The target is methionine aminopeptidase from Bacillota: MAVTIKSSQEIELMRQAGKILAKVHEGLKKELKPGMSTLDIDRIGEEMIRSFGCEPSFKNYQGYPASVCVSINEEVVHGIPRKDRIIEEGDIVSLDTGVIYKGYQSDAARTHGVGEITEDARLLIERTRQSFFEGMKYAVAGNHLHDISGAIGDYAESFGYGVVRDLCGHGIGTHMHEDPEIPNYRKFRRGIKLRAGMTLAVEPMINLGTERVVWMDDDWTVVTQDMDLSAHYENTILIREGKPEILSLTDSEIAEGIWSNDPIL

The starting design is an 87-residue minibinder: MEELVEKLKKVAEEEGVGDEFFVGVGIFYQYYKKLVNKEERKFKLFRKLIAYLERLAERFKDNELIVSALKELVAEAKKVLAEAEAQ

Predicted structure:
């Protein structure tokens, strides 16, 4: 499909979708504790989404059976919530979910450590998030798509991490997945030119070890080939003439000062 | 090795543990076969898969049946690795 440019009215709807999704992620972060099943997390997330008058983007999307993807440790993405999958002290947990607000999608993911985690895990989470922000330095109208991709990948690879290649970010709007695909690694070709009004889901998936992945028999869950840790960080963003607006930035992240949506700062 | 993997899978199923055993143990076993058949000699990958099995034993430390099966598998895997590295 062709890459769409959103109108000011569509952008405002996507801002609202992103704000709601950010609140859902804040709530899930606060609820995440050892002893919970991944099904408990999904139920909480779905309840939050619906309490805002939204629909969960992932529920029944291409047959996906849940509202929140819950991916633990070596699971990269799309972990299926289950009553018998228990979160434990020392885990790292990637939560990925989306909301539909008045027909407009949002998509975001965060990886959280549960209790005391290893230094390698802490750094992986921190650096996966930072790789996203390295990409945001290039997410400006007039640059090219793979400028984002290269900045993400170069940063992550500088630490010896594997950057997942079999999965990518995507355009987003009234459909969860729209053109373009957005790799998380440097490409020889520069890709499409970025234009103000494009809305993109940019989502580094970074492995402590090998870049390679394997699909589980459930047809959804993706794991690292070497069963080492993976972290996931994703936002829905709006391309502008200057620095991008990150639509799904959480209140905690705003308070940290990691990013300002003010177009001048 | 096959017998130890089948023992672990059977114990895991009987104890009601999740899919991570079936995928991770499956990946380990496929690489074991490639290693012993000299199809691939990725010792770093095999060491990481052994480390994964050790983490799995710690995760299920309160389940003596699962821990026992995992310890047998890890011990054999380390022996296989040492033998393969020696040649």
């Amino acid at each position: 499909m062709a890459v769409t440019i959103k109108s000011s009215q569509e952008i405002e709807l996507m801002r609202q979708a992103g704000k709601i999704l950010a609140k859902v992620h804040e709530g899930l972060k606060k609820e995440l504790k050892p002893g919970m099943s991944t099904l408990d997390i999904d139920r909480i997330g779905e309840e939050m989404i619906r309490s805002f008058g939204c629909e969960p983007s992932f529920k029944n999307y291409q047959g996906y059976p849940a509202s929140v993807c819950v991916s633990i440790n070596e699971e990269v993405v799309h972990g299926i919530p289950r009553k018998d999958r228990i979160i434990e002290e020392g885990d790292i947990v990637s939560l990925d979910t989306g909301v539909i607000y008045k027909g407009y999608q949002s998509d975001a993911a965060r990886t959280h450590g549960v209790g005391e985690i290893t230094e390698d895990a802490r750094l992986l989470i921190e650096r996966t998030r930072q790789s996203f922000f390295e990409g945001m330095k290039y997410a400006v109208a007039g640059n090219h798509l793979h400028d984002i991709s290269g900045a993400i990948g170069d940063y992550a690879e500088s630490f010896g991490y594997g950057v997942v290649r079999d999965l990518c970010g995507h355009g987003i709007g009234t459909h969860m997945h729209e053109d373009p695909e957005i790799p998380n690694y440097r490409k020889f070709r520069r890709g499409i030119k970025l234009r103000a009004g494009m809305t993109l889901a940019v989502e580094p998936m970074i492995n402590l070890g090998t870049e390679r992945v394997v699909w589980m028999d459930d047809d959804w869950t993706v794991v690292t080939q070497d069963m080492d840790l993976s972290a996931h960080y994703e936002n829905t963003i709006l391309i502008r003439e200057g620095k991008p607006e990150i639509l799904s930035l959480t209140d905690s992240e705003i308070a940290e000062g990691i990013w300002s949506n003010d177009p001048i700062l | 090795m096959e017998e130890l993997v089948e023992k672990l899978k059977k114990v895991a199923e009987e104890e009601g543990v999740g899919d991570e055993f079936f995928v991770g143990v499956g990946i380990f076993y496929q690489y074991y076969k490639k290693l012993v058949n000299k199809e691939e000699r990725k010792f770093k990958l095999f060491r990481k898969l052994i480390a994964y099995l050790e983490r799995l034993a710690e995760r299920f430390k309160d389940n003596e049946l699962i821990v026992s099966a995992l310890k047998e598998l890890v011990a054999e895997a380390k022996k296989v690795l040492a033998e393969a590295e020696a040649q």

The site consists mostly of target loops. The binder's third helix lies along the target's Gln225, Asp226, Met227 and Asp228, while its second helix meets the target's Met216 and Arg85. All structures and outcomes here are computed predictions, and none comes from an experiment.

## Ile27Lys

Binder Ile27, in the second helix, grazes target Val223, Thr224, Gln225 and Met227. With lysine there, the variant is far less likely to bind than the start, by the model. No reliable pose emerges, perhaps because a charge sits poorly beside this partly nonpolar surface.

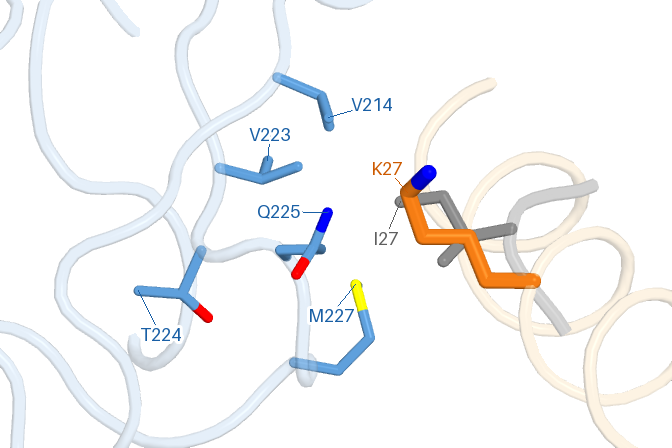
Ile27Lys near target Val214, Val223, Gln225 and Met227, with the old side chain gray, the new one orange and target residues blue. Here and below, any dashes link polar atoms that lie close in one sampled model; the text goes by what most predictions agree on, which may be fewer bonds.

## Lys48Val + Arg55Thr

In the binder's third helix, Lys48 forms salt bridges with target Asp226 and Asp228, and Arg55 hydrogen-bonds to the backbone of target Met227. The model finds this variant much less likely to bind and cannot place it with confidence. Losing those polar links is a plausible cause, though the two replacements cannot be judged separately.

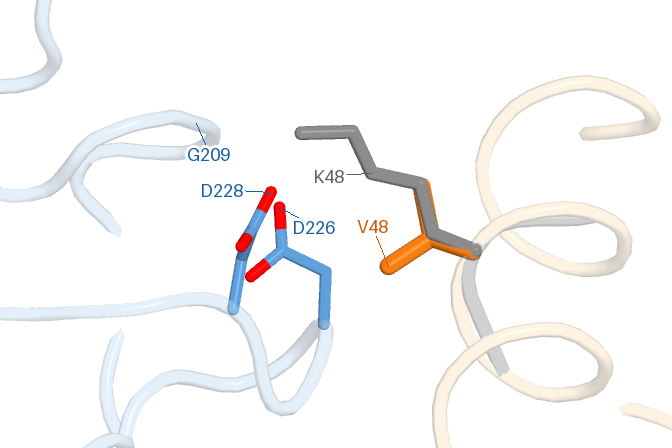
Lys48Val, overlaid on the earlier pose, with target Gly209, Asp226 and Asp228.

## Val23Gln

Val23, in the binder's second helix, rests against target Met216. Glutamine makes binding more likely in the model, and this becomes the best design so far. Gln23 keeps the Met216 contact, and binder Ile27 now meets that methionine too, so the gain may come from fuller packing around it.

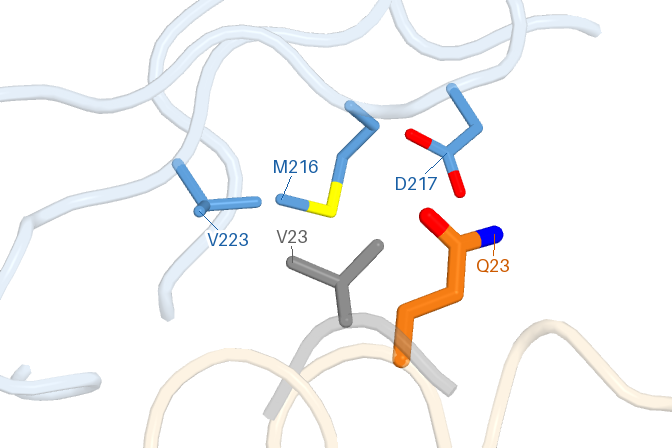
Val23Gln with target Met216, Asp217 and Val223.

## Leu49Ser

Binder Leu49, in the third helix, lies against target Asp226 and Met227. The serine variant is predicted to be far less likely to bind. It has no dependable pose, and a small polar side chain probably cannot replace leucine's nonpolar contact with the methionine.

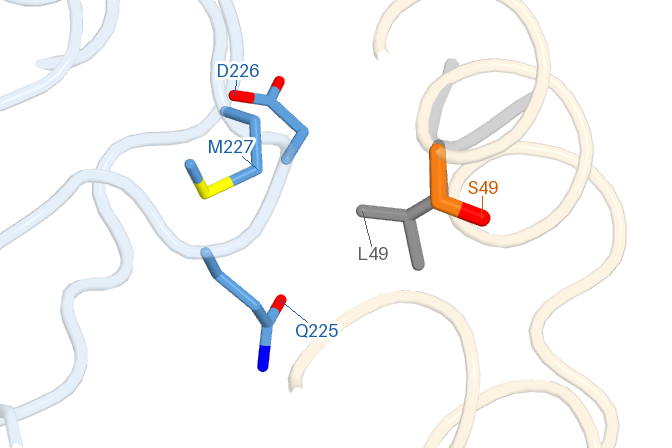
Leu49Ser, overlaid on the earlier pose, with target Gln225, Asp226 and Met227.

## Gly24Asn + Tyr31Phe

In the binder's second helix, Gly24 just brushes target Met227, while Tyr31 leans on target Gln225 and hydrogen-bonds to it. By the model, binding becomes far less likely, and the binder's placement is uncertain. Asparagine may crowd the space glycine leaves, or the tyrosine hydroxyl may be missed; either could contribute.

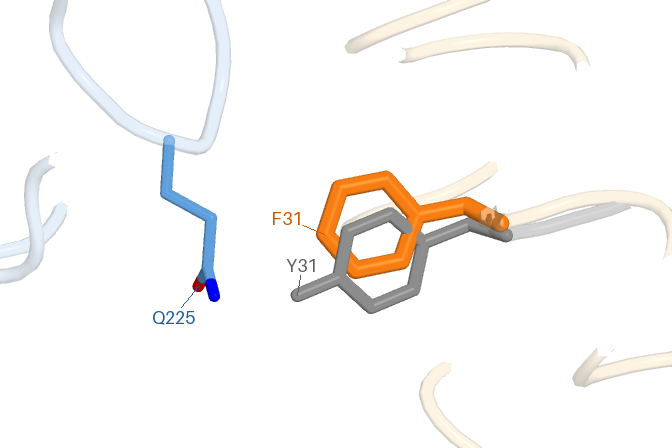
Tyr31Phe, overlaid on the earlier pose, with target Gln225.

## Gly26Lys

Gly26, also in the binder's second helix, has no consistent contact with the target. The model rates the lysine variant more likely to bind, so it is carried forward with Val23Gln. Lys26 forms a salt bridge with target Asp217, suggesting that a long, positive side chain helps by reaching an acid that glycine cannot.

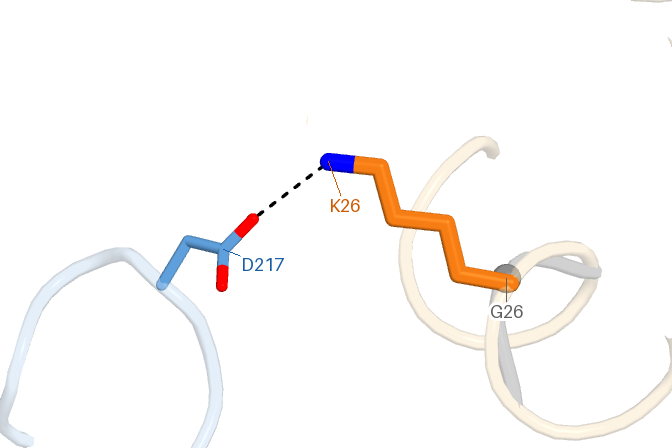
Gly26Lys with target Asp217.

## Lys48Arg

Binder Lys48 lies against target Asp226 and Asp228 and pairs with both charges. With arginine, the design is far less likely to bind, by the model. Both salt bridges survive, but packing against Asp228 does not. Elsewhere, binder Ile27 leaves target Val214, binder Arg59 loses its bridge to target Glu88, and binder Glu20 gains one to target Arg85. Charge alone seems insufficient here, and arginine's broader tip may shift the fit.

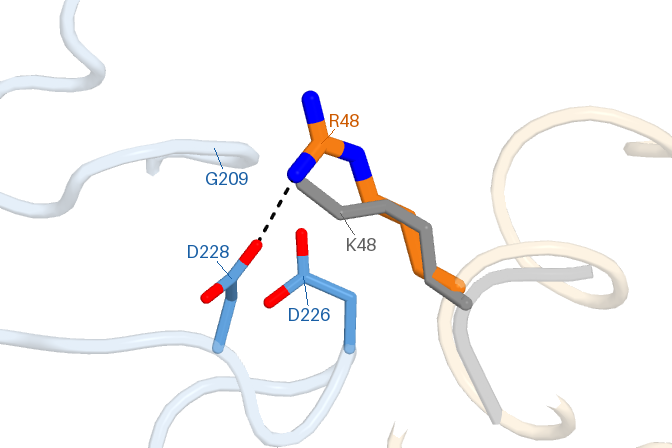
Lys48Arg with target Gly209, Asp226 and Asp228.

## Gly18Phe

Gly18, in a binder loop, makes only glancing contact with target Asp84. The phenylalanine variant is about as likely to bind as the best design so far, by the model, and is not kept. The ring settles against target Arg82, Asp84 and Arg85. Binder Glu20 switches its salt bridge from target Arg82 to Arg85 and nears the like-charged target Glu75, which may offset the added packing.

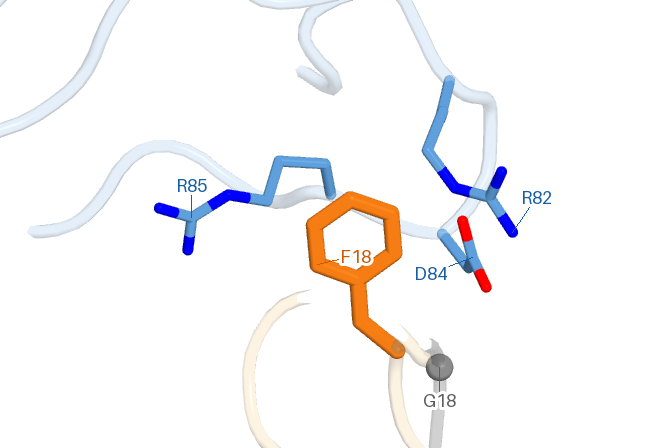
Gly18Phe with target Arg82, Asp84 and Arg85.

## Tyr52Val

Tyr52, in the binder's third helix, presses on target Met227. Valine leaves the design much less likely to bind in the model, with no convincing pose. Aromatic rings pack well against methionine, and valine is probably too short to do the same job.

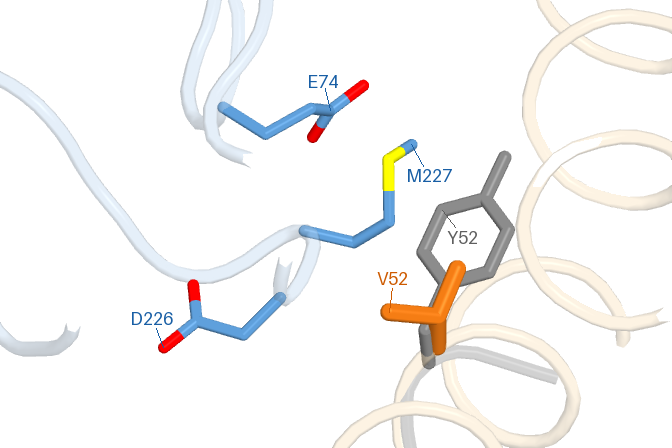
Tyr52Val, overlaid on the earlier pose, with target Glu74, Asp226 and Met227.

## Phe22Leu + Lys42Asp

Binder Phe22, in the second helix, has no lasting target contact, while binder Lys42, in a loop, sits near the like charge of target Arg212. By the model, this variant is far more likely to bind, and both replacements join the best design so far.

Neither new residue steadily touches the target. However, binder Glu40 now pairs with target Arg212, binder Leu45 reaches target Thr210, and binder Glu20 trades target Arg82 for Arg85. Binder Lys48 loses its bridge to target Asp226, and binder Arg59 its contact with target Glu88. Relief of repulsion near Arg212 is a reasonable explanation, but Phe22Leu could also contribute.

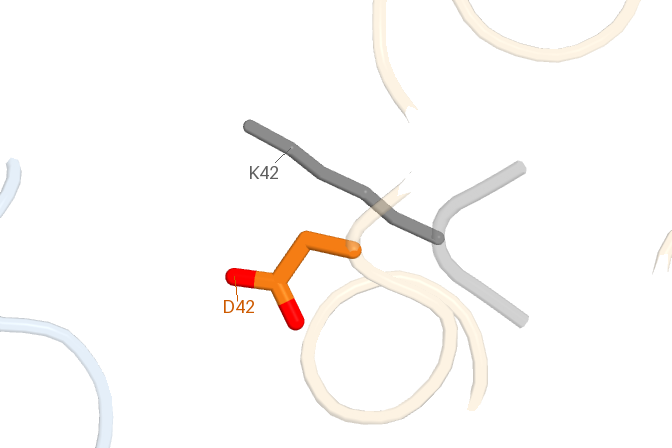
Lys42Asp, with no target residue near enough to draw.

## Leu45Gln

Leu45, in the binder's third helix, nestles against target Thr210, Gln225 and Asp226. Glutamine is predicted to make binding far less likely. Of those contacts only Asp226 remains, and the binder's polar links to target Asp217 and Arg212 disappear. New contacts with target Glu74 and Arg85 suggest that the binder shifts without leucine's nonpolar bulk.

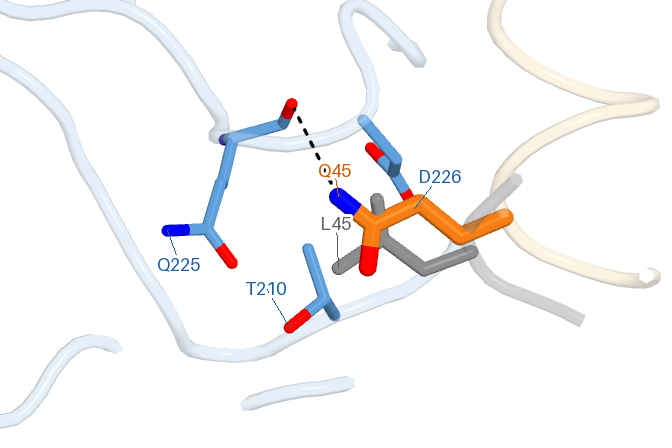
Leu45Gln with target Thr210, Gln225 and Asp226.

## Leu49Ile

Binder Leu49, which contacts target Asp226 and Met227, is replaced by its isomer. The model judges the variant far less likely to bind. Ile49 only skims target Gln225 and Asp226. Binder Tyr31 engages target Gln225 and binder Lys48 regains its bridge to target Asp226, but links to target Val214, Asp217 and Arg212 are lost. Together with the serine variant, this suggests that leucine's shape matters as well as its nonpolar character.

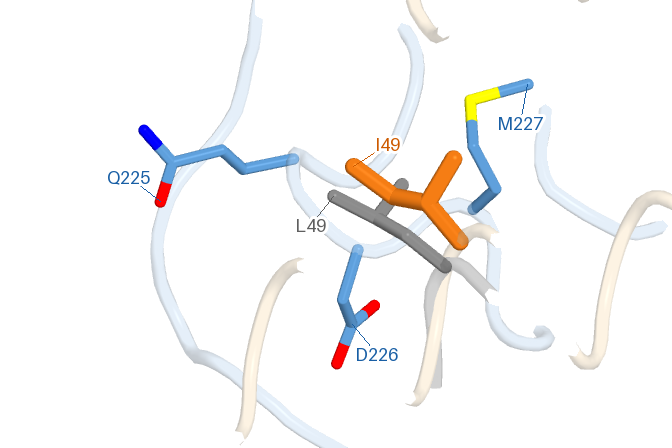
Leu49Ile with target Gln225, Asp226 and Met227.

## Gln23Met + Lys26Ala

In the best design so far, binder Gln23 touches target Met216 and Asp217 and hydrogen-bonds to the latter, which also pairs with binder Lys26. The double replacement is less likely to bind, by the model. Met23 lies against target Met216, Val223 and Met227, while Ala26 has no regular partner. The extra nonpolar contact apparently does not repay the loss of both links to Asp217, consistent with the earlier gain from Gly26Lys alone.

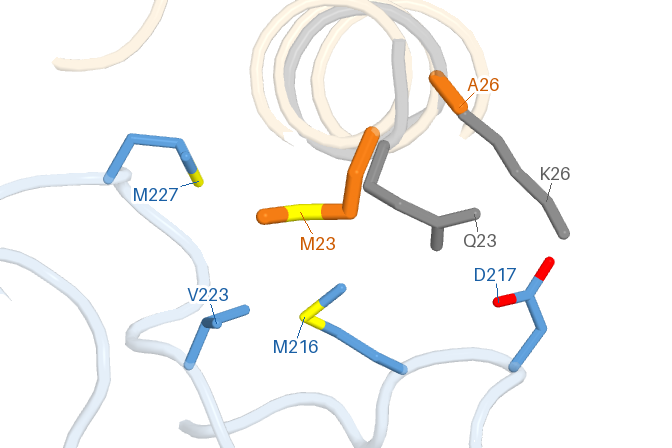
Gln23Met + Lys26Ala with target Met216, Asp217, Val223 and Met227.

## Tyr31Phe + Glu40Leu

Binder Tyr31 now only grazes target Gln225, and the binder's loop residue Glu40 forms a salt bridge with target Arg212. Binding is computed to be much less likely, and no trustworthy pose results. Leucine cannot form that bridge, which may explain the drop. Yet both variants containing Tyr31Phe fare poorly, so the hydroxyl may matter too; neither isolates it.

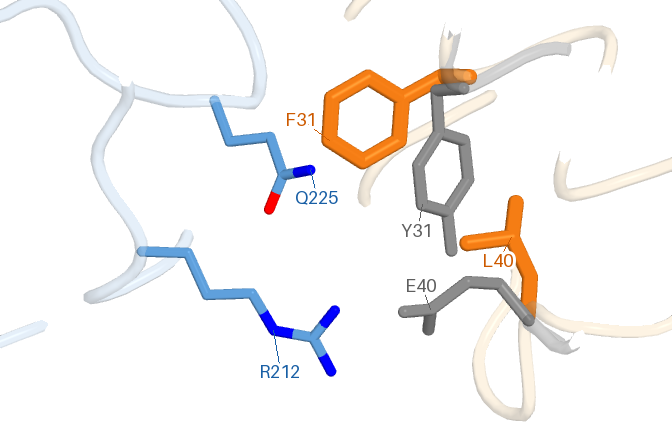
Tyr31Phe + Glu40Leu, overlaid on the earlier pose, with target Arg212 and Gln225.

## Glu40Asp + Leu45Lys

Binder Glu40 pairs with target Arg212, and binder Leu45 sits against target Thr210, Gln225 and Asp226. Replacing both makes the design far less likely to bind, by the model. Asp40 holds no stable contact, perhaps being too short. Lys45 touches target Gln225 and Asp226 and hydrogen-bonds to Gln225, but loses Thr210. Binder Gln23 also loses its hydrogen bond to target Asp217, and binder Ile27 leaves target Val214. As with Leu45Gln, a polar residue at 45 may unsettle the fit, though either replacement could be responsible.

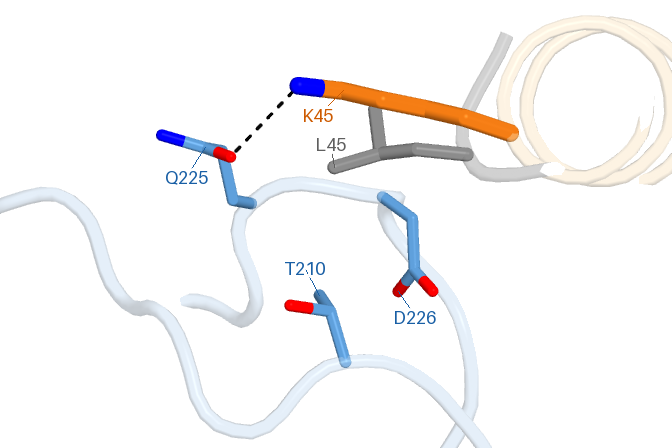
Leu45Lys with target Thr210, Gln225 and Asp226.

## The final design and what the target favors

The best design overall carries Phe22Leu + Val23Gln + Gly26Lys + Lys42Asp and, by the model, is far more likely to bind than the start, with a confidently predicted interface.

Its sequence is: MEELVEKLKKVAEEEGVGDEFLQGVKIFYQYYKKLVNKEERDFKLFRKLIAYLERLAERFKDNELIVSALKELVAEAKKVLAEAEAQ

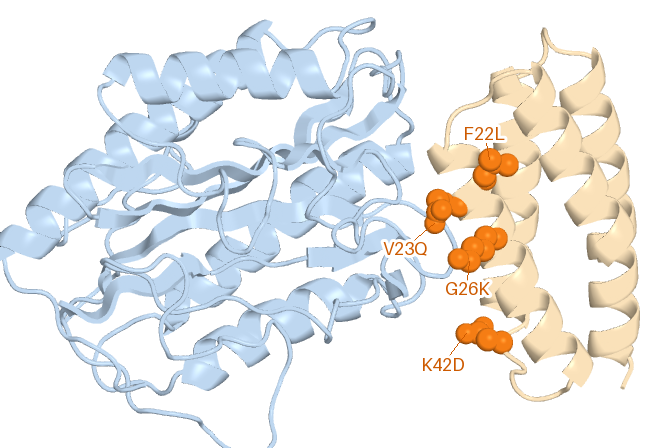
The final complex, with the target pale blue, the binder pale orange and side chains that differ from the start as orange spheres.

The predictions favor a third helix closely fitted to the target loop from Gln225 to Asp228. That means leucines at binder positions 45 and 49, lysine at 48 beside the target's aspartates, and tyrosine at 52 against target Met227. Binder Arg55 bonds to that methionine's backbone, though its contribution is not tested alone.

On the second helix, they favor nonpolar Ile27 against target Val214, with Gln23 and Lys26 offering a hydrogen bond and a positive charge to target Asp217. Acidic binder residues meet the target's arginines: Asp19 pairs with Arg82, Glu20 with Arg85, and Glu40 with Arg212. Aspartate at binder position 42 is favored in combination with leucine at 22.

The predictions argue against polar or charged replacements at binder positions 27, 45 and 49, a small side chain at 52, and probably a positive charge near target Arg212. Even Lys48Arg and Leu49Ile are strongly disfavored, so along the third helix the model appears to require a particular side-chain shape as well as suitable chemistry.